The target is NADPH-dependent 7-cyano-7-deazaguanine reductase.

Target sequence: MGSEENRSLVTVPNPEPDCRYTVTFRYSEFTALYPTTFEPVFATVSIRYVPGETCLETVSLKRYLGTFRNETMFYEGLVNRILDDLVSACKPREMDVTGAFTVRGGIESSVSARYLSGGSDD

Starting nanobody, numbered sequentially rather than by an antibody scheme: EVQLVESGGGQVETGGSLRLSCQASGSTFSEYDMAWFRQRPGKEREFVATIGAKTGLATYGSSVKGRFTISRDNAKSTVYLQMNSLKPEDTAVYYCYAQKPGGFSWGQGTQVTVSS

Predicted complex (target, then binder):
């Protein structure tokens, strides 16, 4: 329970809540364990979002992404967990999470997931 | 720590439908991302669909998008996979999967066979 709570994300008030703007964060040191081999996998994780009331605080976001280093998840699971956690934490107007995983066996893998807040722009 | 039991597999003709269920045992079901994976004959286990614990966002593998629907009922500790417009290529053992920080669990699988 306590170690899992170290994944807590900190948010700060959006300084411009009436302005529609994009925040981009790129974390090139992402690593986790691949389920079938337990070998480390490496990725650049890119996060793009349009803030609502709050923005993700950068130090906690970096710490949060680092906590995956010993997690065993498929690529799609990693990306969807990150999207689910970040959307829950900062409730953005929209968010994209992309994992660009290092080439293995001549194949480069990229997984993307997207969230749009329902009906808020209509 | 969570135990998963799949049901609803069976044999169906091309174009048919099946609904898979996965019953979870555990008071923490609502904390888990739930997913379905499948293993086709002679192939490695592949991603089918996932549904997030917090927001309920669903994501699908490209080969099933538009035909399969994942859903969850936290009150019943159950995740579902509605499979429509089934093709022989969908023949596989389907596995329920649950994950959260610090842990994951697999079901033992249920066989789906689509005859041509």
């Amino acid at each position: 329970m306590g170690s899992e709570e170290n994944r807590s994300l900190v948010t700060v008030p959006n300084p411009e809540p009436d302005c529609r703007y994009t925040v981009t964060f790129r974390y090139s040191e992402f690593t986790a364990l691949y389920p079938t081999t337990f070998e480390p996998v490496f990725a650049t994780v890119s996060i793009r979002y349009v803030p609502g009331e709050t923005c993700l605080e950068t130090v906690s976001l970096k710490r949060y992404l680092g906590t995956f280093r010993n997690e065993t998840m498929f690529y799609e699971g990693l990306v969807n967990r990150i999207l689910d956690d970040l959307v829950s934490a900062c409730k953005p107007r929209e968010m994209d999470v992309t994992g660009a995983f290092t080439v293995r066996g001549g194949i480069e893998s990229s997984v993307s997931a997207r969230y749009l807040s329902g009906g808020s722009d209509d | 720590e969570v135990q998963l039991v799949e049901s609803g597999g069976g044999q169906v003709e091309t174009g048919g439908s099946l609904r898979l269920s996965c019953q979870a045992s555990g008071s923490t079901f609502s904390e888990y991302d739930m997913a379905w994976f499948r293993q086709r004959p002679g192939k490695e286990r592949e991603f089918v669909a996932t549904i997030g614990a917090k927001t309920g966002l669903a994501t699908y593998g490209s080969s099933v998008k538009g035909r399969f629907t994942i859903s969850r009922d936290n009150a019943k500790s159950t995740v579902y996979l509605q499979m429509n417009s089934l093709k022989p290529e969908d023949t596989a053992v389907y596995y329920c999967y649950a994950q959260k920080p610090g842990g994951f669990s697999w079901g033992q699988g249920t066989q789906v066979t689509v005859s041509s």

All structures and changes in binding described here were predicted by computation, and none was measured.

The first round made the binder swaps K100E+P101S in CDR3. Lys100 had grazed the target's Glu4, Glu71, Met73 and Arg81, while Pro101 rested against its Arg7 and Arg81. The pair was predicted to be very damaging, and no reliable complex emerged. A carboxylate near two target glutamates may have been repelled, and losing proline may have loosened the loop.

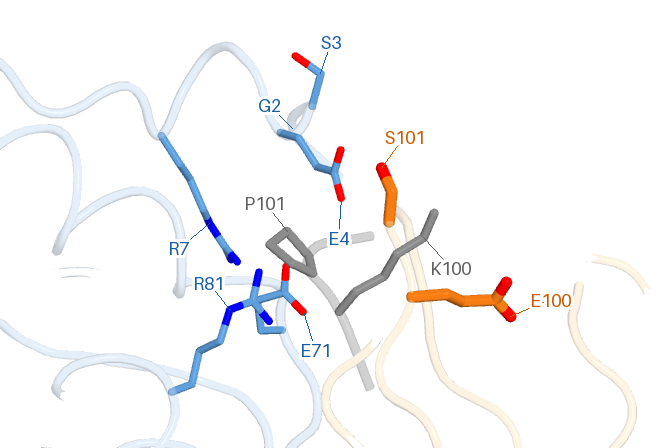
K100E+P101S near the target's Glu4, Arg7, Glu71 and Arg81, with old side chains gray, new ones orange and target residues blue. Each close-up shows one of several predicted models, with close polar atoms joined by dashes; the text counts only contacts that most of the models share.

Round two, G52N+G103Y, replaced glycines that lightly touched the target's Asp84 and Glu71, respectively. The modelled interaction became far weaker, and the binder could not be placed with confidence. Either site may have needed glycine's small size or backbone freedom.

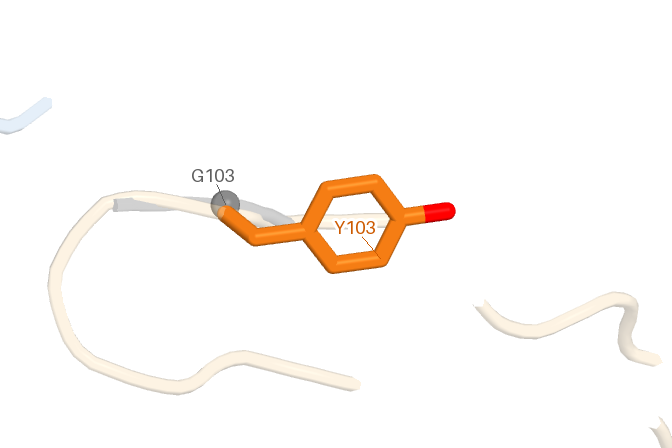
G103Y, with no target residue close enough to be drawn.

Round three tried A53P+L57I in CDR2. The backbone of Ala53 had hydrogen-bonded to the target's Asp84, and Leu57 had lain against its Leu83 and Tyr115. This variant was far superior by the score and became the baseline. Ile57 kept both contacts, reached the target's Val87 and made a backbone hydrogen bond to its Asn80, although Pro53 gave up the bond to Asp84. Two like-charge encounters also disappeared: binder Asp33 with target Asp84, and binder Lys54 with target Arg81. Proline and β-branched isoleucine both restrict the backbone, so together they may have settled the loop more favorably against the target helix.

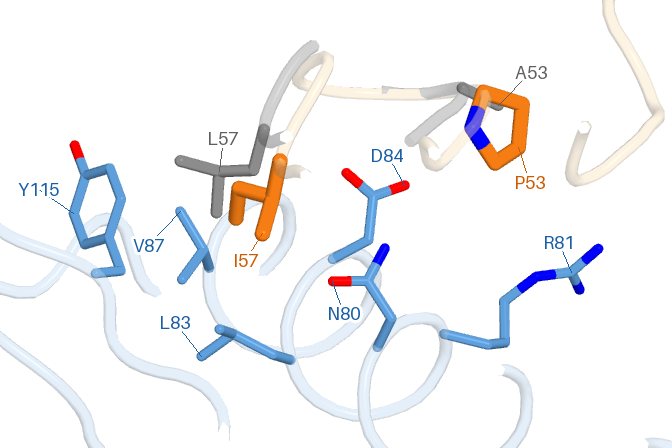
A53P+L57I with the target's Asn80, Leu83, Asp84, Val87 and Tyr115.

In round four, E31D+Y97K altered a glutamate that skimmed the target's Arg81 and a tyrosine that leaned on its Phe74. The prediction was a severe loss of binding, with no dependable structure. Putting a charge in place of a ring beside hydrophobic Phe74 was a plausible cause, though the swaps were not separated.

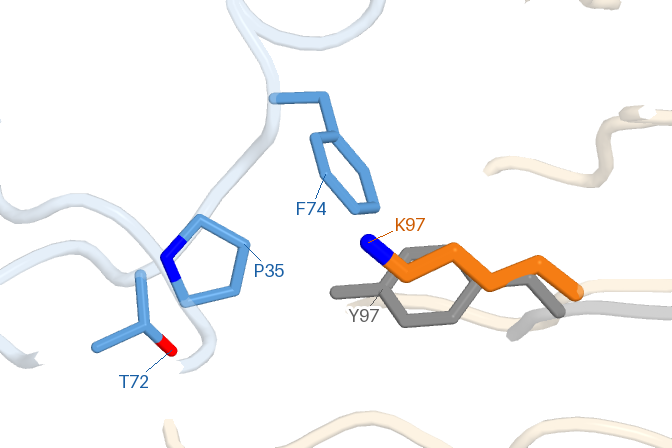
Y97K with the target's Pro35, Thr72 and Phe74.

Next came G52R+G102A. Gly52 had faint contact with the target's Asn80 and Asp84, and Gly102 with its Glu71. The design ranked far below the baseline and had no trustworthy binding geometry. Both variants that enlarged position 52 had now fared badly, suggesting little room there, although each also replaced a CDR3 glycine.

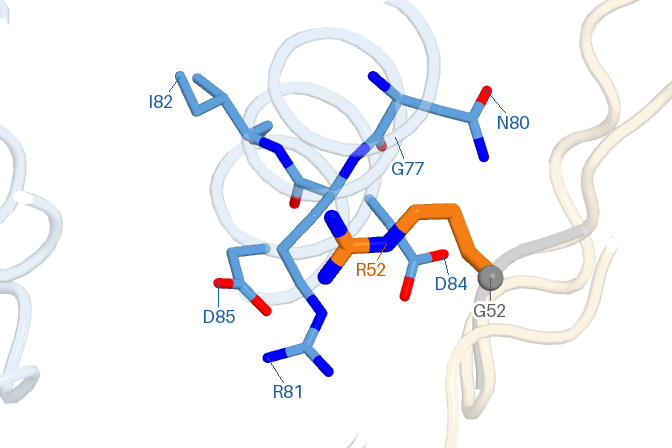
G52R with the target's Asn80, Arg81, Asp84 and Asp85.

Round six combined E31D+D33L+T59L. Glu31 had only brushed the target's Arg81, Asp33 had formed a salt bridge with that arginine, and Thr59 had hydrogen-bonded to the target's Asn80. The modelled interaction got stronger, and all three swaps were carried forward. Asp31 made a backbone hydrogen bond to Arg81. Leu33 nestled among the target's Phe74, Gly77, Asn80 and Arg81, and Leu59 met its Glu76, Asn80 and Ala113. The binder's Ala35, Phe47 and Thr50 also closed around Phe74, while a few contacts elsewhere were lost. Broader nonpolar packing apparently outweighed the polar bonds given up, which often yield little once the cost of shedding water is paid.

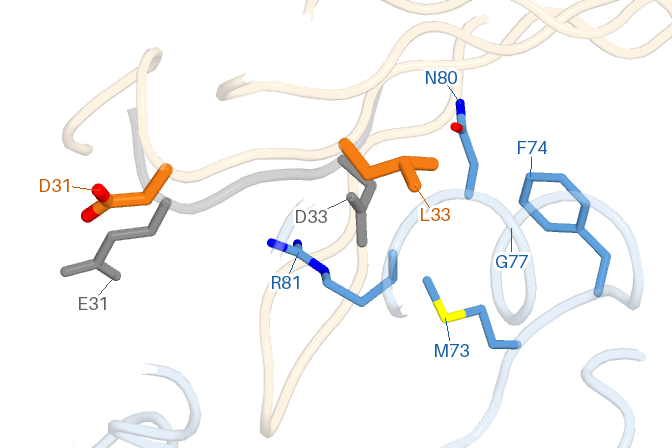
E31D+D33L with the target's Phe74, Gly77, Asn80 and Arg81.

Round seven introduced Y32G+L59T+P101K. Tyr32 and Pro101 had marginal contact with the target's Arg81, Pro101 also with its Glu71, and Leu59 covered its Glu76, Asn80 and Ala113. By the score, the result was inferior. Thr59 recovered the hydrogen bond to Asn80 but lost leucine's packing, Gly32 held no lasting contact, and Lys101 scarcely reached the target's Glu4. Backbone hydrogen bonds from the binder's Gln99 and Gly102 vanished too, so both reduced packing and a shifted CDR3 may have contributed.

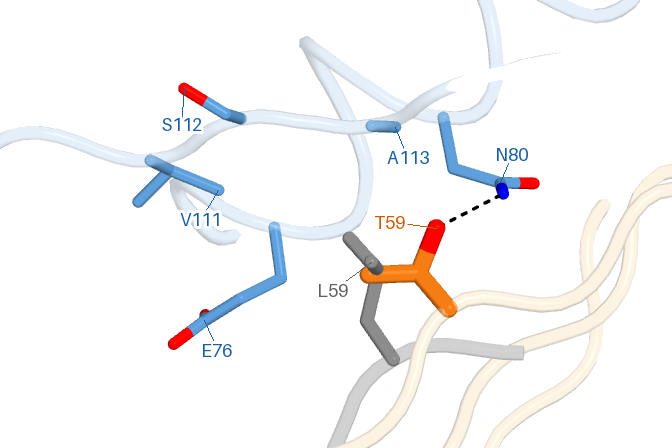
L59T with the target's Glu76, Asn80 and Ala113.

In round eight the swaps were T50S+Y97R. Both old residues had pressed on the target's Phe74, and Thr50 also on its Glu76. The combination was predicted to be damaging. Ser50 hydrogen-bonded to the target's Asn80 and Arg97 still met Phe74, but the binder's Ala35 and Phe47 lost their hold on that ring. The new bond probably could not repay a looser enclosure of Phe74.

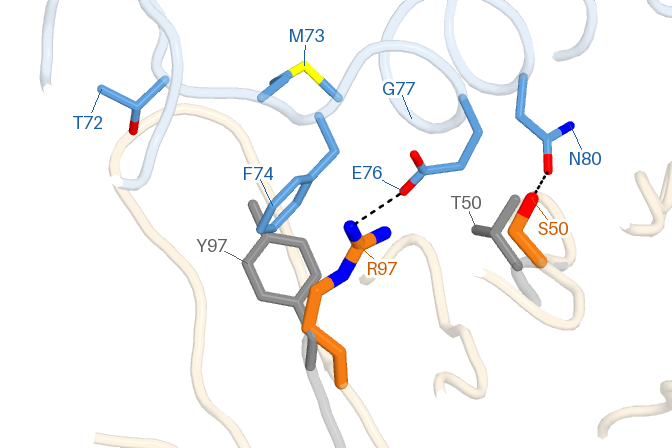
T50S+Y97R with the target's Phe74, Glu76 and Asn80.

Round nine, L33F+Y97R, again changed two neighbors of the target's Phe74, with Leu33 also contacting its Gly77, Asn80 and Arg81. Predicted binding fell sharply, leaving no credible complex. Since Arg97 had been compatible with a defined interface in round eight, suspicion fell on Phe33, whose ring may have been too bulky against the helix.

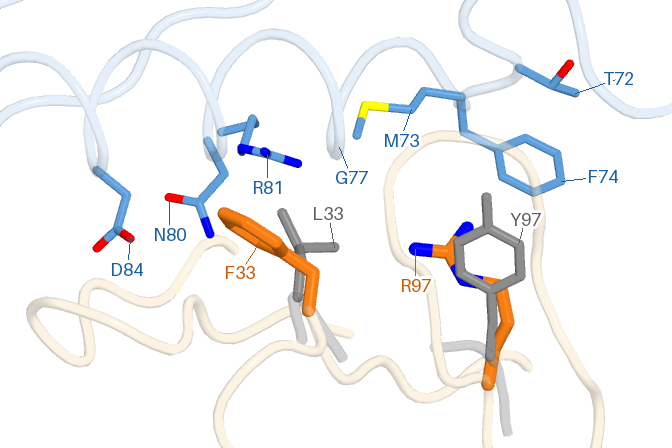
L33F+Y97R with the target's Phe74, Gly77, Asn80 and Arg81.

Round ten tested L59E+G102T. Leu59 had sat against the target's Glu76, Asn80 and Ala113, and the Gly102 backbone had bonded to its Glu71. The variant was far inferior by the score, and its placement was uncertain. Glu59 may have been repelled by Glu76, while threonine may have distorted the backbone at position 102.

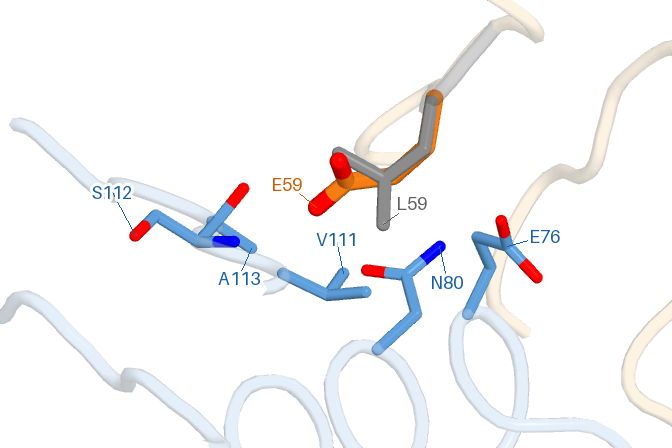
L59E with the target's Glu76, Asn80 and Ala113.

K54R+F104H followed in round eleven. Lys54 had formed a salt bridge with the target's Asp85, contacted its Asp84 and Ser88, and bonded to Asp84 through the backbone. Phe104 had rested on the target's Thr72. The pair was predicted to be advantageous and became the baseline. Arg54 kept lysine's interactions and added a salt bridge to Asp84 and a hydrogen bond to Ser88, despite approaching the target's positive Arg81. His104 only grazed Thr72. The gain plausibly came from arginine's broad guanidinium group, which can engage neighboring carboxylates at once, but that swap was not tested alone.

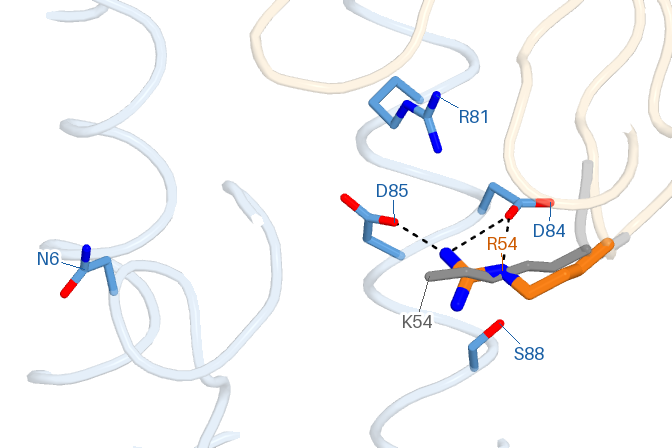
K54R with the target's Arg81, Asp84, Asp85 and Ser88.

Round twelve made T55K+Q99D. Thr55 had hydrogen-bonded to the target's Asp84 through both backbone and side chain and touched its Val87. Gln99 had lain on the target's Met73, with a backbone hydrogen bond to its Arg81. The modelled interaction weakened greatly, and no convincing arrangement was found. Lysine probably could not reproduce threonine's short-range bond, and Asp99 may have brought negative charge too near the target's Glu71.

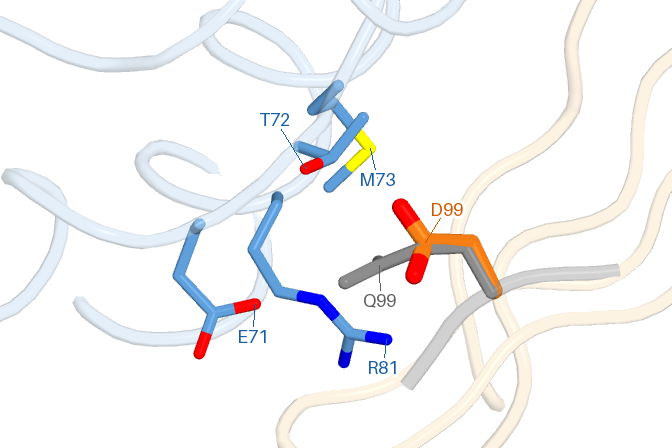
Q99D with the target's Glu71, Thr72, Met73 and Arg81.

Round thirteen applied A35V+I57K+L59D. On the target, Ala35 had contacted Phe74, Ile57 had engaged Leu83 and Asn80, and Leu59 had covered Glu76, Asn80 and Ala113. These swaps were predicted to be highly damaging, and new contacts could not be assigned. Charging two nonpolar contact positions was a likely cost, and valine may also have crowded Phe74.

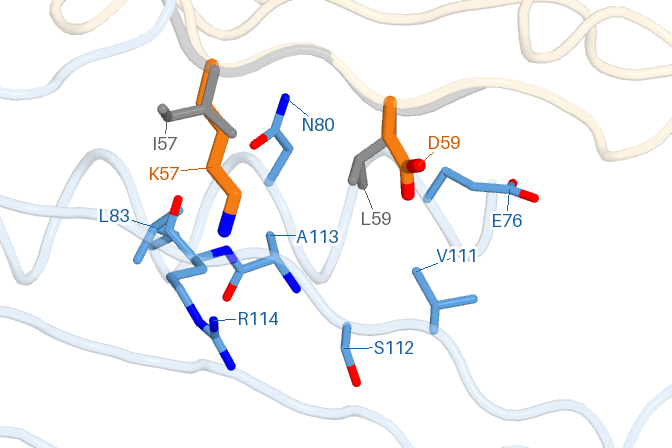
I57K+L59D with the target's Glu76, Asn80, Leu83 and Ala113.

In round fourteen, P101F+H104F replaced a proline lying on the target's Arg7 and a histidine just reaching its Thr72. The pair was predicted to be tolerated, with essentially no change, and the baseline stayed. Phe101 spread across the target's Arg7, Phe68, Glu71 and Arg81, and Phe104 restored packing on Thr72. The contacts did not explain why this extra surface brought no benefit.

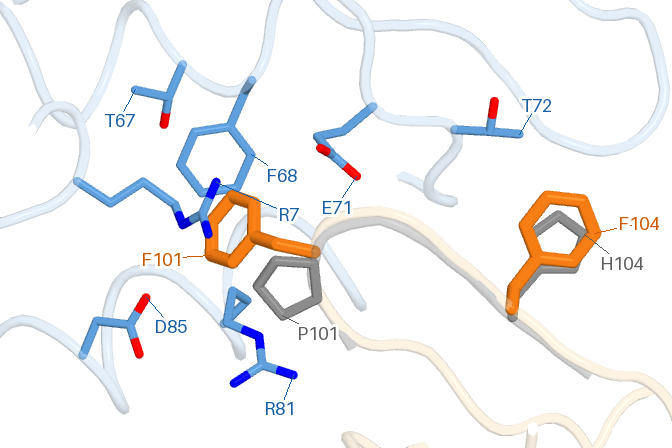
P101F+H104F with the target's Arg7, Phe68, Glu71, Thr72 and Arg81.

Round fifteen paired L33F+I57S. Leu33 had fitted among the target's Phe74, Gly77, Asn80 and Arg81, while Ile57 touched its Leu83 and bonded to Asn80 through the backbone. A much weaker modelled interaction resulted, without a reliable structure. This again suggested crowding by Phe33, though serine would also have removed nonpolar cover from Leu83.

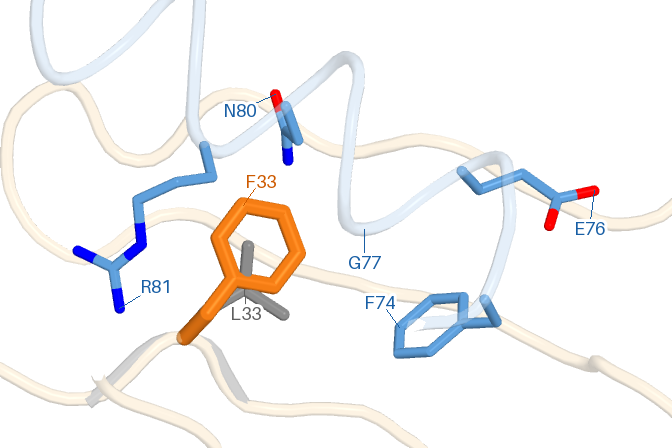
L33F with the target's Phe74, Gly77, Asn80 and Arg81.

Round sixteen brought D31E+Y32F+L59Y. Asp31 had a backbone hydrogen bond to the target's Arg81, which Tyr32 brushed, and Leu59 lay on the target's Glu76, Asn80 and Ala113. By the score, this design was far inferior. Glu31 and Phe32 preserved the earlier contacts, whereas Tyr59 retained only a glancing touch on Asn80. That pointed to position 59, where a long, rigid ring may not have fitted as leucine did.

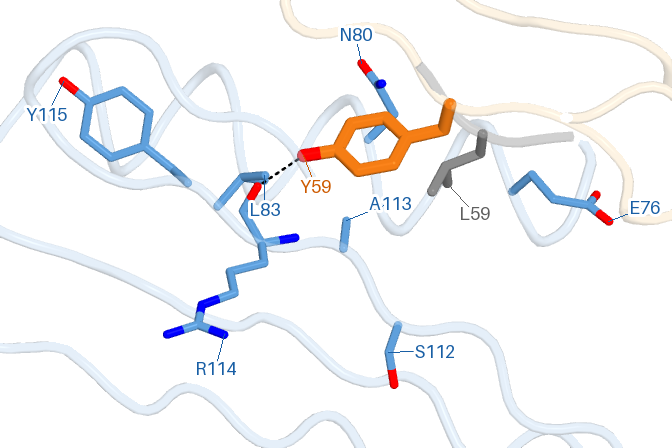
L59Y with the target's Glu76, Asn80, Ala113 and Tyr115.

The best design was the baseline from round eleven. It carried E31D+D33L+A53P+K54R+L57I+T59L+F104H and was predicted to bind far better than the starting nanobody.

Final sequence: EVQLVESGGGQVETGGSLRLSCQASGSTFSDYLMAWFRQRPGKEREFVATIGPRTGIALYGSSVKGRFTISRDNAKSTVYLQMNSLKPEDTAVYYCYAQKPGGHSWGQGTQVTVSS

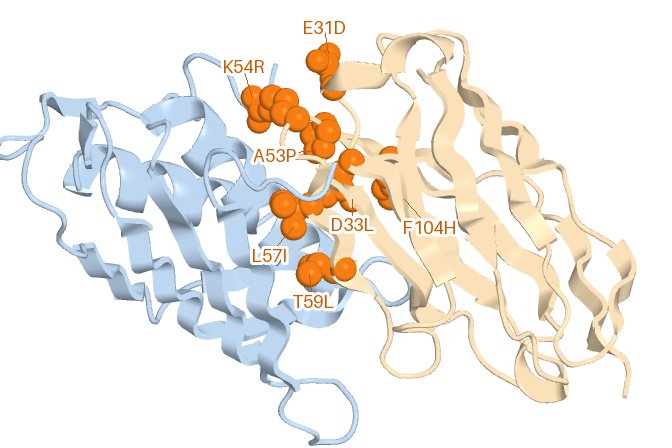
The whole final complex, with the target pale blue, the binder pale orange and side chains that differ from the start as orange spheres.

The predictions favored a binder that enclosed the target's Phe74 with Leu33, Ala35, Phe37, Phe47, Thr50 and Tyr97. Medium-sized aliphatic side chains suited binder positions 33, 57 and 59, along the target helix around Asn80 and Leu83. The target's acidic Asp84 and Asp85 were best met by a cation at binder position 54 and a small hydrogen-bond donor at 55, next to a rigid Pro53. Backbone hydrogen bonds from the binder's Asp31, Gln99 and Gly102 held the target's Arg81 and Glu71.

Because swaps always came in groups, preferences at single positions remained inferences. With that caution, the predictions favored keeping glycine at binder positions 52, 102 and 103, avoiding aromatic rings at 33 and 59, and keeping charge away from 55, 57, 59, 97 and 99.